User: How does a small protein grip a helical surface where leucines and a tyrosine lie among charged and polar side chains? The target is the conjugal transfer protein TraD from Trichuris suis, possibly a single domain of it, and the binder is an 80-residue minibinder.

Target sequence: MQTRTQDELNNDLAKLNNDFNAWKTKKDAKLLKLYQAKSAMEAKGEDCANASQKIKDLEMQISQRQAKLEKALGRIYERMYKAGASANAKKARQERTHHLCNLGGLVEKAGLGDMAPAALLGMLLQQAEYLQANPAILNRWTERGQVALNEKQID

Starting binder: GKTEDEKLEELINLVRKKAKEKIKKYGPYSLDSPEVVEEIQDEVVEEFGKDSGWSDDVIRKVVRITVDQVANAVLQALNN

A model of the two together, with the target as the first chain:
């Protein structure tokens, strides 16, 4: 069994996201046309049950594909984490402390380092609830966060 | 009147305009905020919906789809 490199895993991420985005763009265009047709039928007082069913079917198709993407991305992120962790078993016992310090560093990088603990937790709980209702946001949060993580530190 | 295609194009262009205004006001990541998306929905329903013949629910769905597309494009531009 061959271990995948970080570069190979990053290429897998890019391919999954690009394929999904191309597919979704086509589906969104169809969905917008269906909503347009539904509005025209509603304005004339016509029965729009067929248009509504097509919308429901297409939205379910998008939701199911989105869920498959999230699962596939999650497996790749897990492999990237495990590959780093298994590189040094002795370092792995220190990993919880470094992990917690890294999370605190993210809070500081976001400009929230002076936020009272209860307020910070309340904010995080609200966003966790939003994530449960809108799973697609995780991809955009991850991409935004990766941009910030890739920023050069210039002194 | 306007054709159905002209109405849809008008709506999408209004949404894009609103999304760009929110980015200018709140920053490039603002379209990820559900509160900002709701602001755009409310504004577009008010400005487009009164004379359109389209229900508020349909308008809000079109706004969400279009804002999603703008947000994705902005994120891709920032990653380059």
């Amino acid at each position: 069994m061959q271990t995948r490199t970080q570069d190979e895993l990053n290429n897998d991420l890019a391919k999954l996201n690009n394929d999904f985005n191309a597919w979704k763009t086509k589906k969104d265009a169809k969905l917008l046309k269906l909503y347009q047709a539904k509005s025209a039928m509603e304005a004339k007082g016509e029965d729009c049950a067929n248009a509504s069913q097509k919308i429901k079917d297409l939205e379910m198709q998008i939701s199911q594909r989105q869920a498959k993407l999230e699962k596939a991305l999650g497996r790749i992120y897990e492999r990237m984490y495990k590959a780093g962790a298994s590189a040094n078993a002795k370092k792995a016992r220190q990993e919880r402390t470094h992990h917690l310090c890294n999370l605190g560093g993210l809070v500081e990088k976001a400009g929230l380092g002076d936020m009272a603990p209860a307020a910070l937790l309340g904010m995080l709980l609200q966003q966790a609830e939003y994530l449960q209702a809108n799973p697609a946001i995780l991809n955009r949060w991850t991409e935004r966060g990766q941009v910030a993580l890739n920023e050069k530190q210039i002194d | 009147g306007k054709t159905e295609d002209e109405k849809l194009e008008e709506l999408i262009n209004l949404v894009r305009k609103k999304a760009k205004e929110k980015i200018k006001k709140y920053g490039p990541y603002s379209l990820d905020s559900p509160e900002v998306v709701e602001e755009i929905q409310d504004e577009v329903v008010e400005e487009f919906g009164k004379d359109s013949g389209w229900s508020d629910d349909v308008i809000r769905k079109v706004v969400r789809i279009t804002v999603d597309q703008v947000a994705n494009a902005v994120l891709q531009a920032l990653n380059n």

Reply: It has to cover the greasy atoms while leaving the polar ones with partners or access to water. Every structure and outcome here is a computed prediction, with no laboratory measurement behind it. Each design makes replacements in the template, meaning the best binder so far.

User: Asn72, on the binder's fourth helix, only grazes the target's Asn21. What verdict would you give Asn72→Val?

Reply: Favourable; predicted binding goes up. Valine settles against Asn21, probably because a compact nonpolar side chain fits there without an amide's need for hydrogen bonds. This design becomes the template.

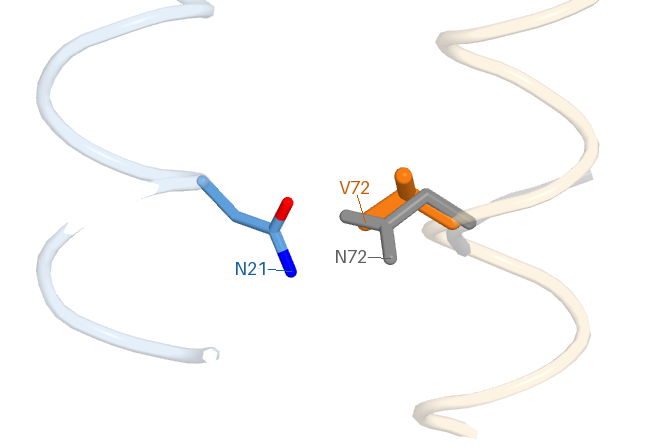
Asn72→Val beside the target's Asn21, with the old side chain gray, the new one orange and target residues blue. The close-ups each come from a single predicted structure, whose polar contacts are dashed; only those that persist from model to model count as bonds in the text.

User: Val58, on the same helix, rests against the target's Tyr35. In which direction does Val58→Leu push binding?

Reply: Sharply upward, in the prediction. Leucine keeps Tyr35 and also reaches the target's Lys38 and Ser39. The binder shifts, bringing its Trp54 against the target's Tyr35 and its Lys61 into a salt bridge with the target's Glu59. The extra carbon likely fills space that valine leaves open. Leu58 joins the template.

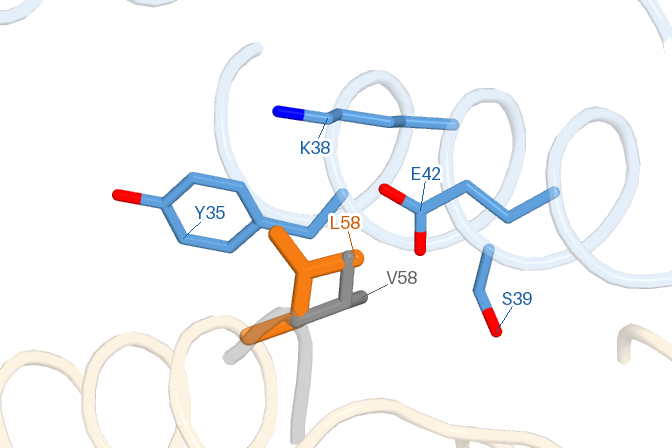
Val58→Leu with the target's Tyr35, Lys38, Ser39 and Glu42.

User: Tyr29, on the binder's second helix, lies against the target's Arg144, with a hydrogen bond involving the backbone. Is Tyr29→Phe an improvement?

Reply: No; predicted binding is about the same. Phenylalanine, which lacks the hydroxyl, makes no lasting contact, suggesting that the link to Arg144 contributes little. The template keeps tyrosine.

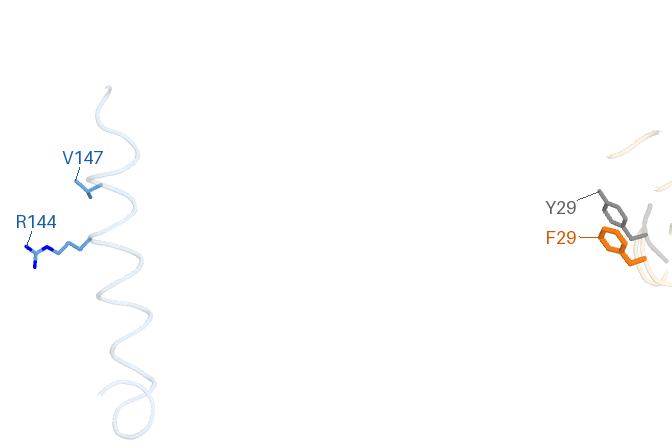
Tyr29→Phe near the target's Arg144 and Val147.

User: The binder's Glu35, on its third helix, hydrogen-bonds to the target's Gln126. Its loop residue Trp54 lies against the target's Tyr35, Gln36 and Ser39, hydrogen-bonding to that serine. What happens with Glu35→Thr plus Trp54→Gln?

Reply: Binding likely drops steeply, and no reliable placement of the binder emerges. Losing the broad indole ring is a plausible cause, but the paired replacements cannot be judged separately. Neither is kept.

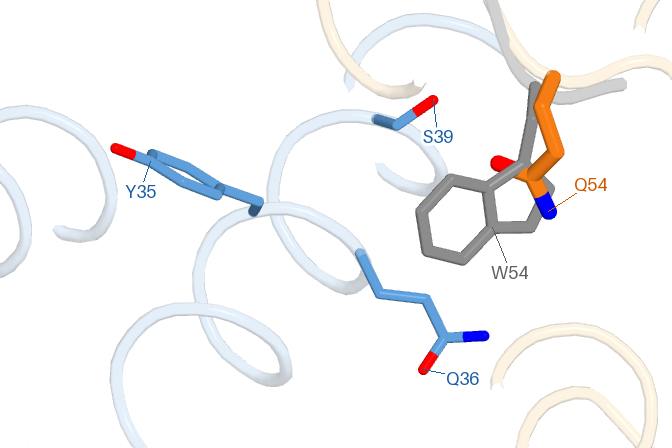
Trp54→Gln with the target's Tyr35, Gln36 and Ser39.

User: The binder's Leu58 touches the target's Tyr35, Lys38 and Ser39. How does Leu58→Lys look?

Reply: Poor; predicted binding deteriorates badly, and the binder's position becomes uncertain. Lysine trades a branched hydrocarbon for a flexible chain whose positive charge may be unwelcome near the target's Lys38. Leucine stays.

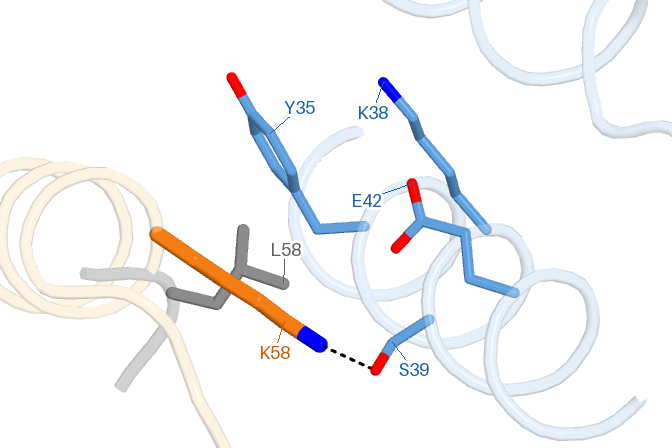
Leu58→Lys with the target's Tyr35, Lys38, Ser39 and Glu42.

User: Ile65, on the binder's fourth helix, nestles among the target's Asp28, Leu31, Leu32 and Tyr35. What is your verdict on Ile65→Leu?

Reply: Very unfavourable; computed binding falls far, with no dependable arrangement of the complex. The two side chains are isomers that branch at different carbons, so this spot seems to demand a particular shape as well as a nonpolar surface. Isoleucine stays.

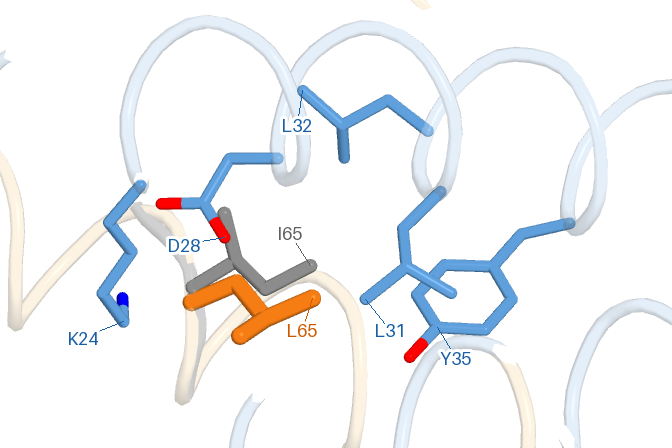
Ile65→Leu laid onto the template's pose, with the target's Lys24, Asp28, Leu31, Leu32 and Tyr35.

User: The binder's Tyr29 leans on the target's Arg144, and its Trp54 covers the target's Tyr35, Gln36 and Ser39. Which way do Tyr29→Asn and Trp54→Leu together push binding?

Reply: Steeply downward, by prediction, leaving the docking unresolved. Since phenylalanine at 29 gives up the Arg144 contact harmlessly, I suspect the missing tryptophan, though this pair does not isolate it. The template is unchanged.

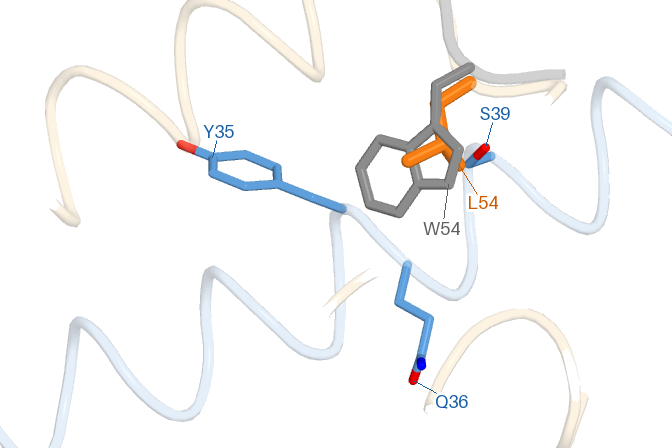
Trp54→Leu laid onto the template's pose, with the target's Tyr35, Gln36 and Ser39.

User: Tyr29 still meets the target's Arg144, and the binder's loop residue Gly53 just brushes the target's Ser39. Does Tyr29→Glu with Gly53→Ser represent an improvement?

Reply: Yes, a predicted improvement. The binder moves somewhat, its Glu29 holds no persistent contact, and its Ser53 only skims the target's Ser39 and Ala43. These contacts do not explain the gain. Serine might steady the loop, being less flexible than glycine, but neither replacement can be credited alone. Both enter the template.

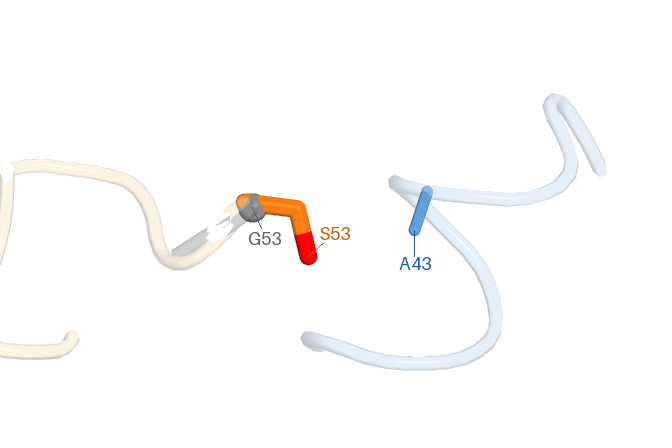
Gly53→Ser near the target's Ala43.

User: On the binder's fourth helix, Ile65 sits against the target's Asp28, Leu31, Leu32 and Tyr35, while Gln69 hardly reaches Asp28. What happens with Ile65→Leu plus Gln69→Arg?

Reply: Binding likely goes far down, and the complex has no trustworthy geometry. Arginine could in principle pair with the target's Asp28, but it does not rescue leucine at 65, which also fares badly alone in an earlier template. Both are dropped.

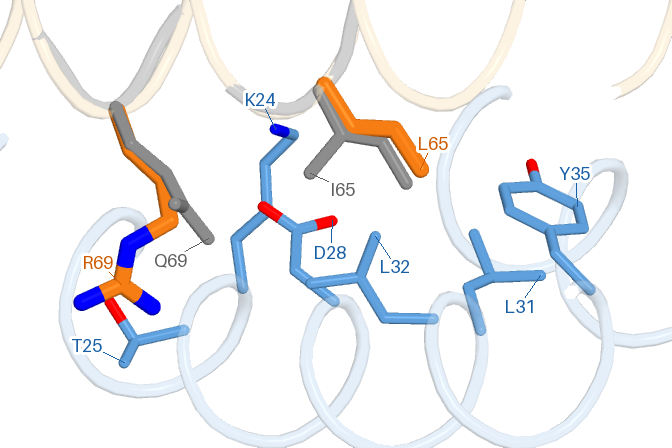
Ile65→Leu and Gln69→Arg laid onto the template's pose, with the target's Lys24, Thr25, Asp28, Leu31, Leu32 and Tyr35.

User: Val62, on that same binder helix, contacts the target's Leu32 and Tyr35. How does Val62→Met look?

Reply: Poor; modelled binding weakens greatly, and the binder finds no convincing seat. Methionine is nonpolar too, but longer, and probably crowds a space that suits a short side chain. Valine remains.

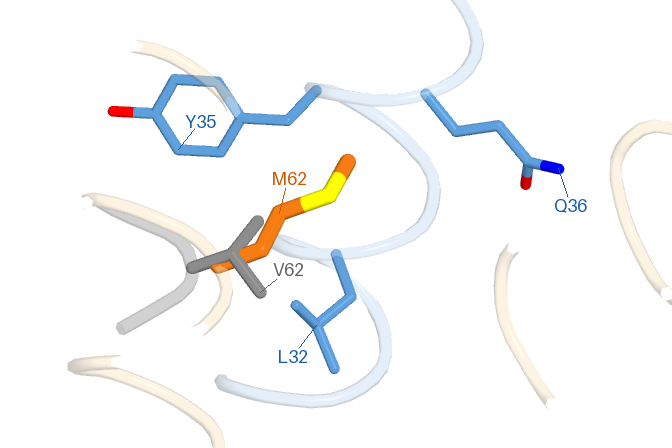
Val62→Met with the target's Leu32, Tyr35 and Gln36.

User: Lys61, also on the binder's fourth helix, lies along the target's Tyr35 and forms a salt bridge with its Glu59. What verdict does Lys61→Met get?

Reply: Unfavourable; predicted binding goes down a long way. Methionine touches the target's Leu31 and Tyr35 but cannot make the salt bridge. The binder slides, so that its Ser55, Asp57 and Leu58 gain contacts with the target's Ser39, Tyr35 and Gln36, respectively. Meanwhile its Glu4 and Asp5 lose their hydrogen bonds to the target's Gln36, and Asp5 loses its salt bridge to the target's Lys33. Lysine's charge may hold the binder in register, and the template keeps it.

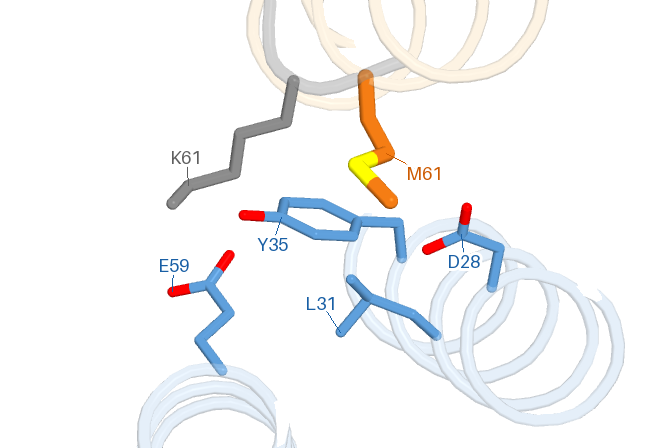
Lys61→Met with the target's Asp28, Leu31, Tyr35 and Glu59.

User: Starting from that same lysine, with its ties to the target's Tyr35 and Glu59, where does Lys61→Glu push binding?

Reply: Far downward, as computed, with no clear binding orientation. The salt bridge is again impossible, and a negative charge would probably repel the target's Glu59. The template stands.

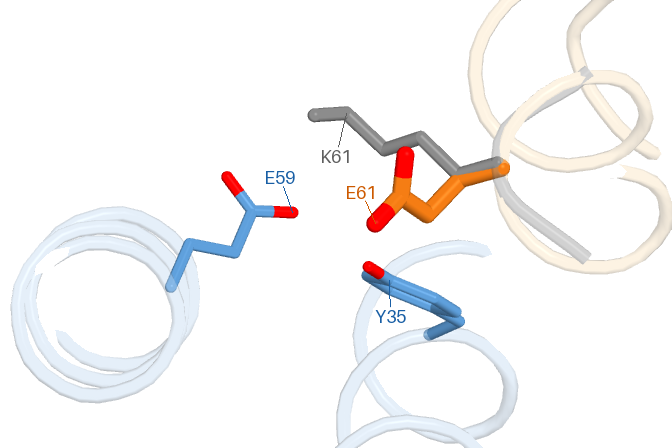
Lys61→Glu laid onto the template's pose, with the target's Tyr35 and Glu59.

User: Back at the binder's Ile65, amid the target's Asp28, Leu31, Leu32 and Tyr35, is Ile65→Gln an improvement?

Reply: No, a large predicted regression, and where the binder sits is left in doubt. A polar amide is likely a poor partner for the target's leucines. Taken with the leucine variant, this suggests that both isoleucine's shape and its greasiness matter. It stays.

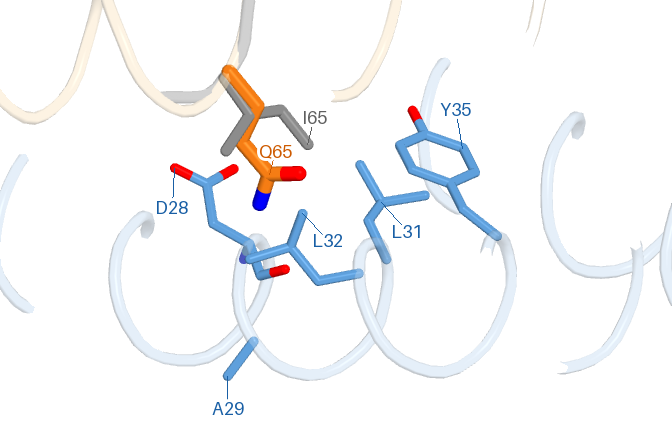
Ile65→Gln laid onto the template's pose, with the target's Asp28, Ala29, Leu31, Leu32 and Tyr35.

User: The binder's Lys61 engages the target's Tyr35 and Glu59, and Gln76, farther along the helix, only glances off the target's Asn18. What happens with Lys61→Leu plus Gln76→Arg?

Reply: Binding likely falls sharply. Leu61 meets the target's Leu31, Leu32 and Tyr35, while Arg76 finds no stable partner. The binder slides as it does with methionine, gaining and losing the same contacts elsewhere. That resemblance points to the lost lysine, although arginine's share is unknown. Neither is carried forward.

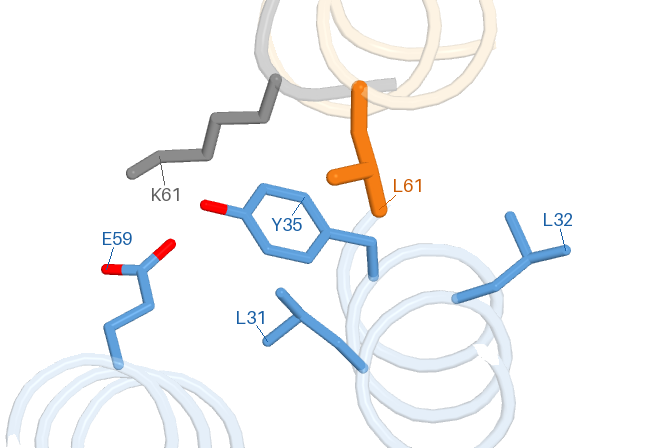
Lys61→Leu with the target's Leu31, Leu32, Tyr35 and Glu59.

User: Ser55, in the binder's loop, makes only faint contact with the target's Glu42. How does Ser55→Tyr look?

Reply: Poor; expected binding deteriorates heavily, with no credible docked structure. So faint a contact does not account for the loss. The bulky ring may collide with the target or disturb the loop. Serine is retained.

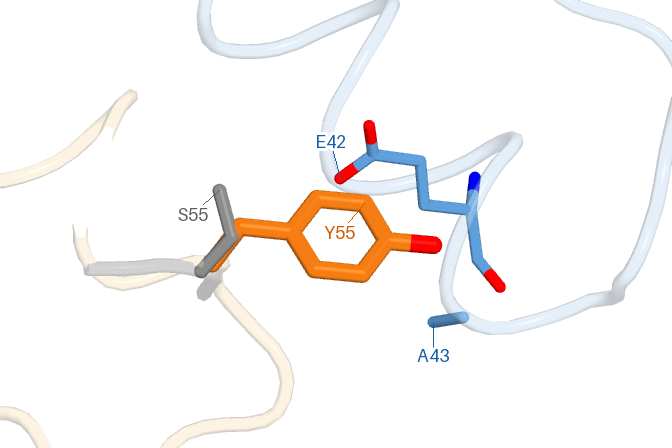
Ser55→Tyr laid onto the template's pose, with the target's Glu42 and Ala43.

User: The binder's Trp54 spans the target's Tyr35, Gln36 and Ser39. What verdict would you give Trp54→Phe?

Reply: Strongly unfavourable; predicted binding goes down, and the binder cannot be placed with confidence. This replacement isolates position 54, and an aromatic ring alone appears insufficient. The larger indole, perhaps helped by its ability to donate a hydrogen bond, seems necessary. Tryptophan stays.

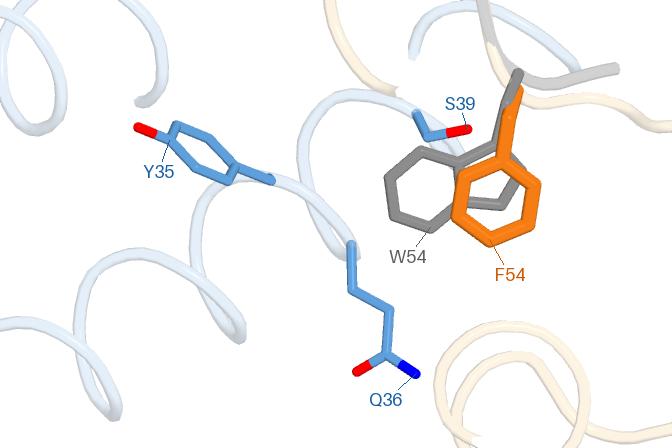
Trp54→Phe laid onto the template's pose, with the target's Tyr35, Gln36 and Ser39.

User: Glu4, on the binder's first helix, rests on the target's Gln36 with a backbone hydrogen bond, and Trp54 covers the target's Tyr35, Gln36 and Ser39. In which direction do Glu4→Tyr and Trp54→Leu push binding?

Reply: Far downward, according to the prediction. The binder docks differently, with its Tyr4 against the target's Gln66, Leu69 and Leu73, and its Leu54 scarcely reaching the target's Glu70. Changing both residues probably loosens the grip around Gln36, and the new patch does not compensate. Both are discarded.

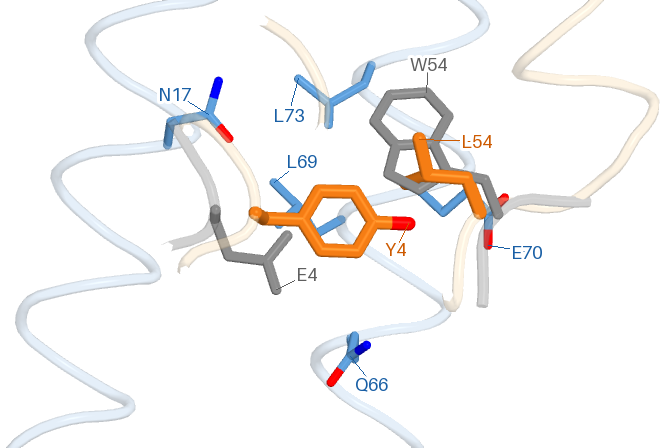
Glu4→Tyr and Trp54→Leu, with the old binder laid onto the new pose, near the target's Asn17, Gln66, Leu69, Glu70 and Leu73.

User: The binder's Glu4 meets the target's Gln36, and its Val62 meets the target's Leu32 and Tyr35. Does Glu4→Asp with Val62→Tyr improve matters?

Reply: No, it is a large predicted regression, without a well-defined complex. Tyrosine may overfill position 62, as methionine seems to, but the shorter acid at position 4 could contribute too. The template keeps its own residues.

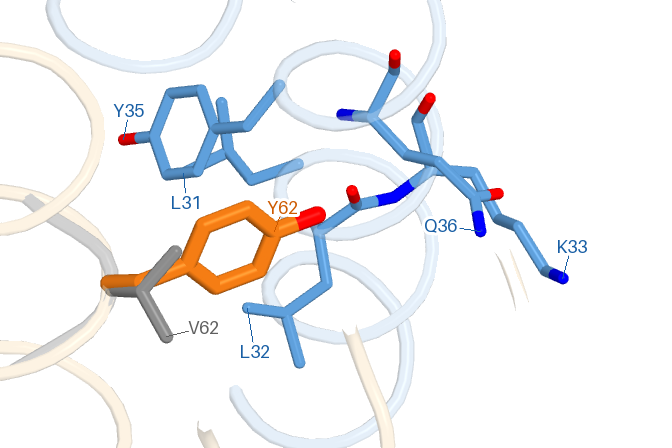
Val62→Tyr laid onto the template's pose, with the target's Leu31, Leu32, Lys33, Tyr35 and Gln36.

User: Which design comes out best overall?

Reply: The one carrying Tyr29→Glu, Gly53→Ser, Val58→Leu and Asn72→Val. It is predicted to bind far better than the starting binder, and its interface is modelled with confidence.

Final binder: GKTEDEKLEELINLVRKKAKEKIKKYGPESLDSPEVVEEIQDEVVEEFGKDSSWSDDLIRKVVRITVDQVAVAVLQALNN

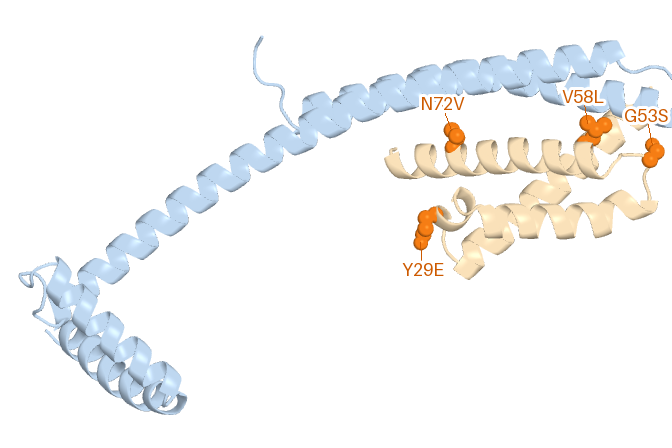
The whole final complex, with the target pale blue, the binder pale orange and side chains that differ from the start as orange spheres.

User: What does this target want from a binder?

Reply: The predictions favor a closely fitted nonpolar cover over the target's Leu31, Leu32 and Tyr35, extending to Ser39. On the binder, that means a broad tryptophan at 54, leucine at 58, a short valine at 62 and isoleucine at 65, with another valine at 72 against the target's Asn21.

Around that core they favor complementary charges: binder Lys61 with target Glu59, binder Asp5 with target Lys33, and binder Asp68 with target Lys24, though the last two are not tested by replacement. The binder's Glu4, Asp5 and Leu8 also hold the target's Gln36. Contact from binder position 29 to the target's Arg144 looks dispensable.

The predictions argue against shrinking the binder's Trp54, adding bulk at 55 or 62, putting lysine at 58, changing the branching or polarity at 65, and giving up the positive charge at 61, even for extra nonpolar contact.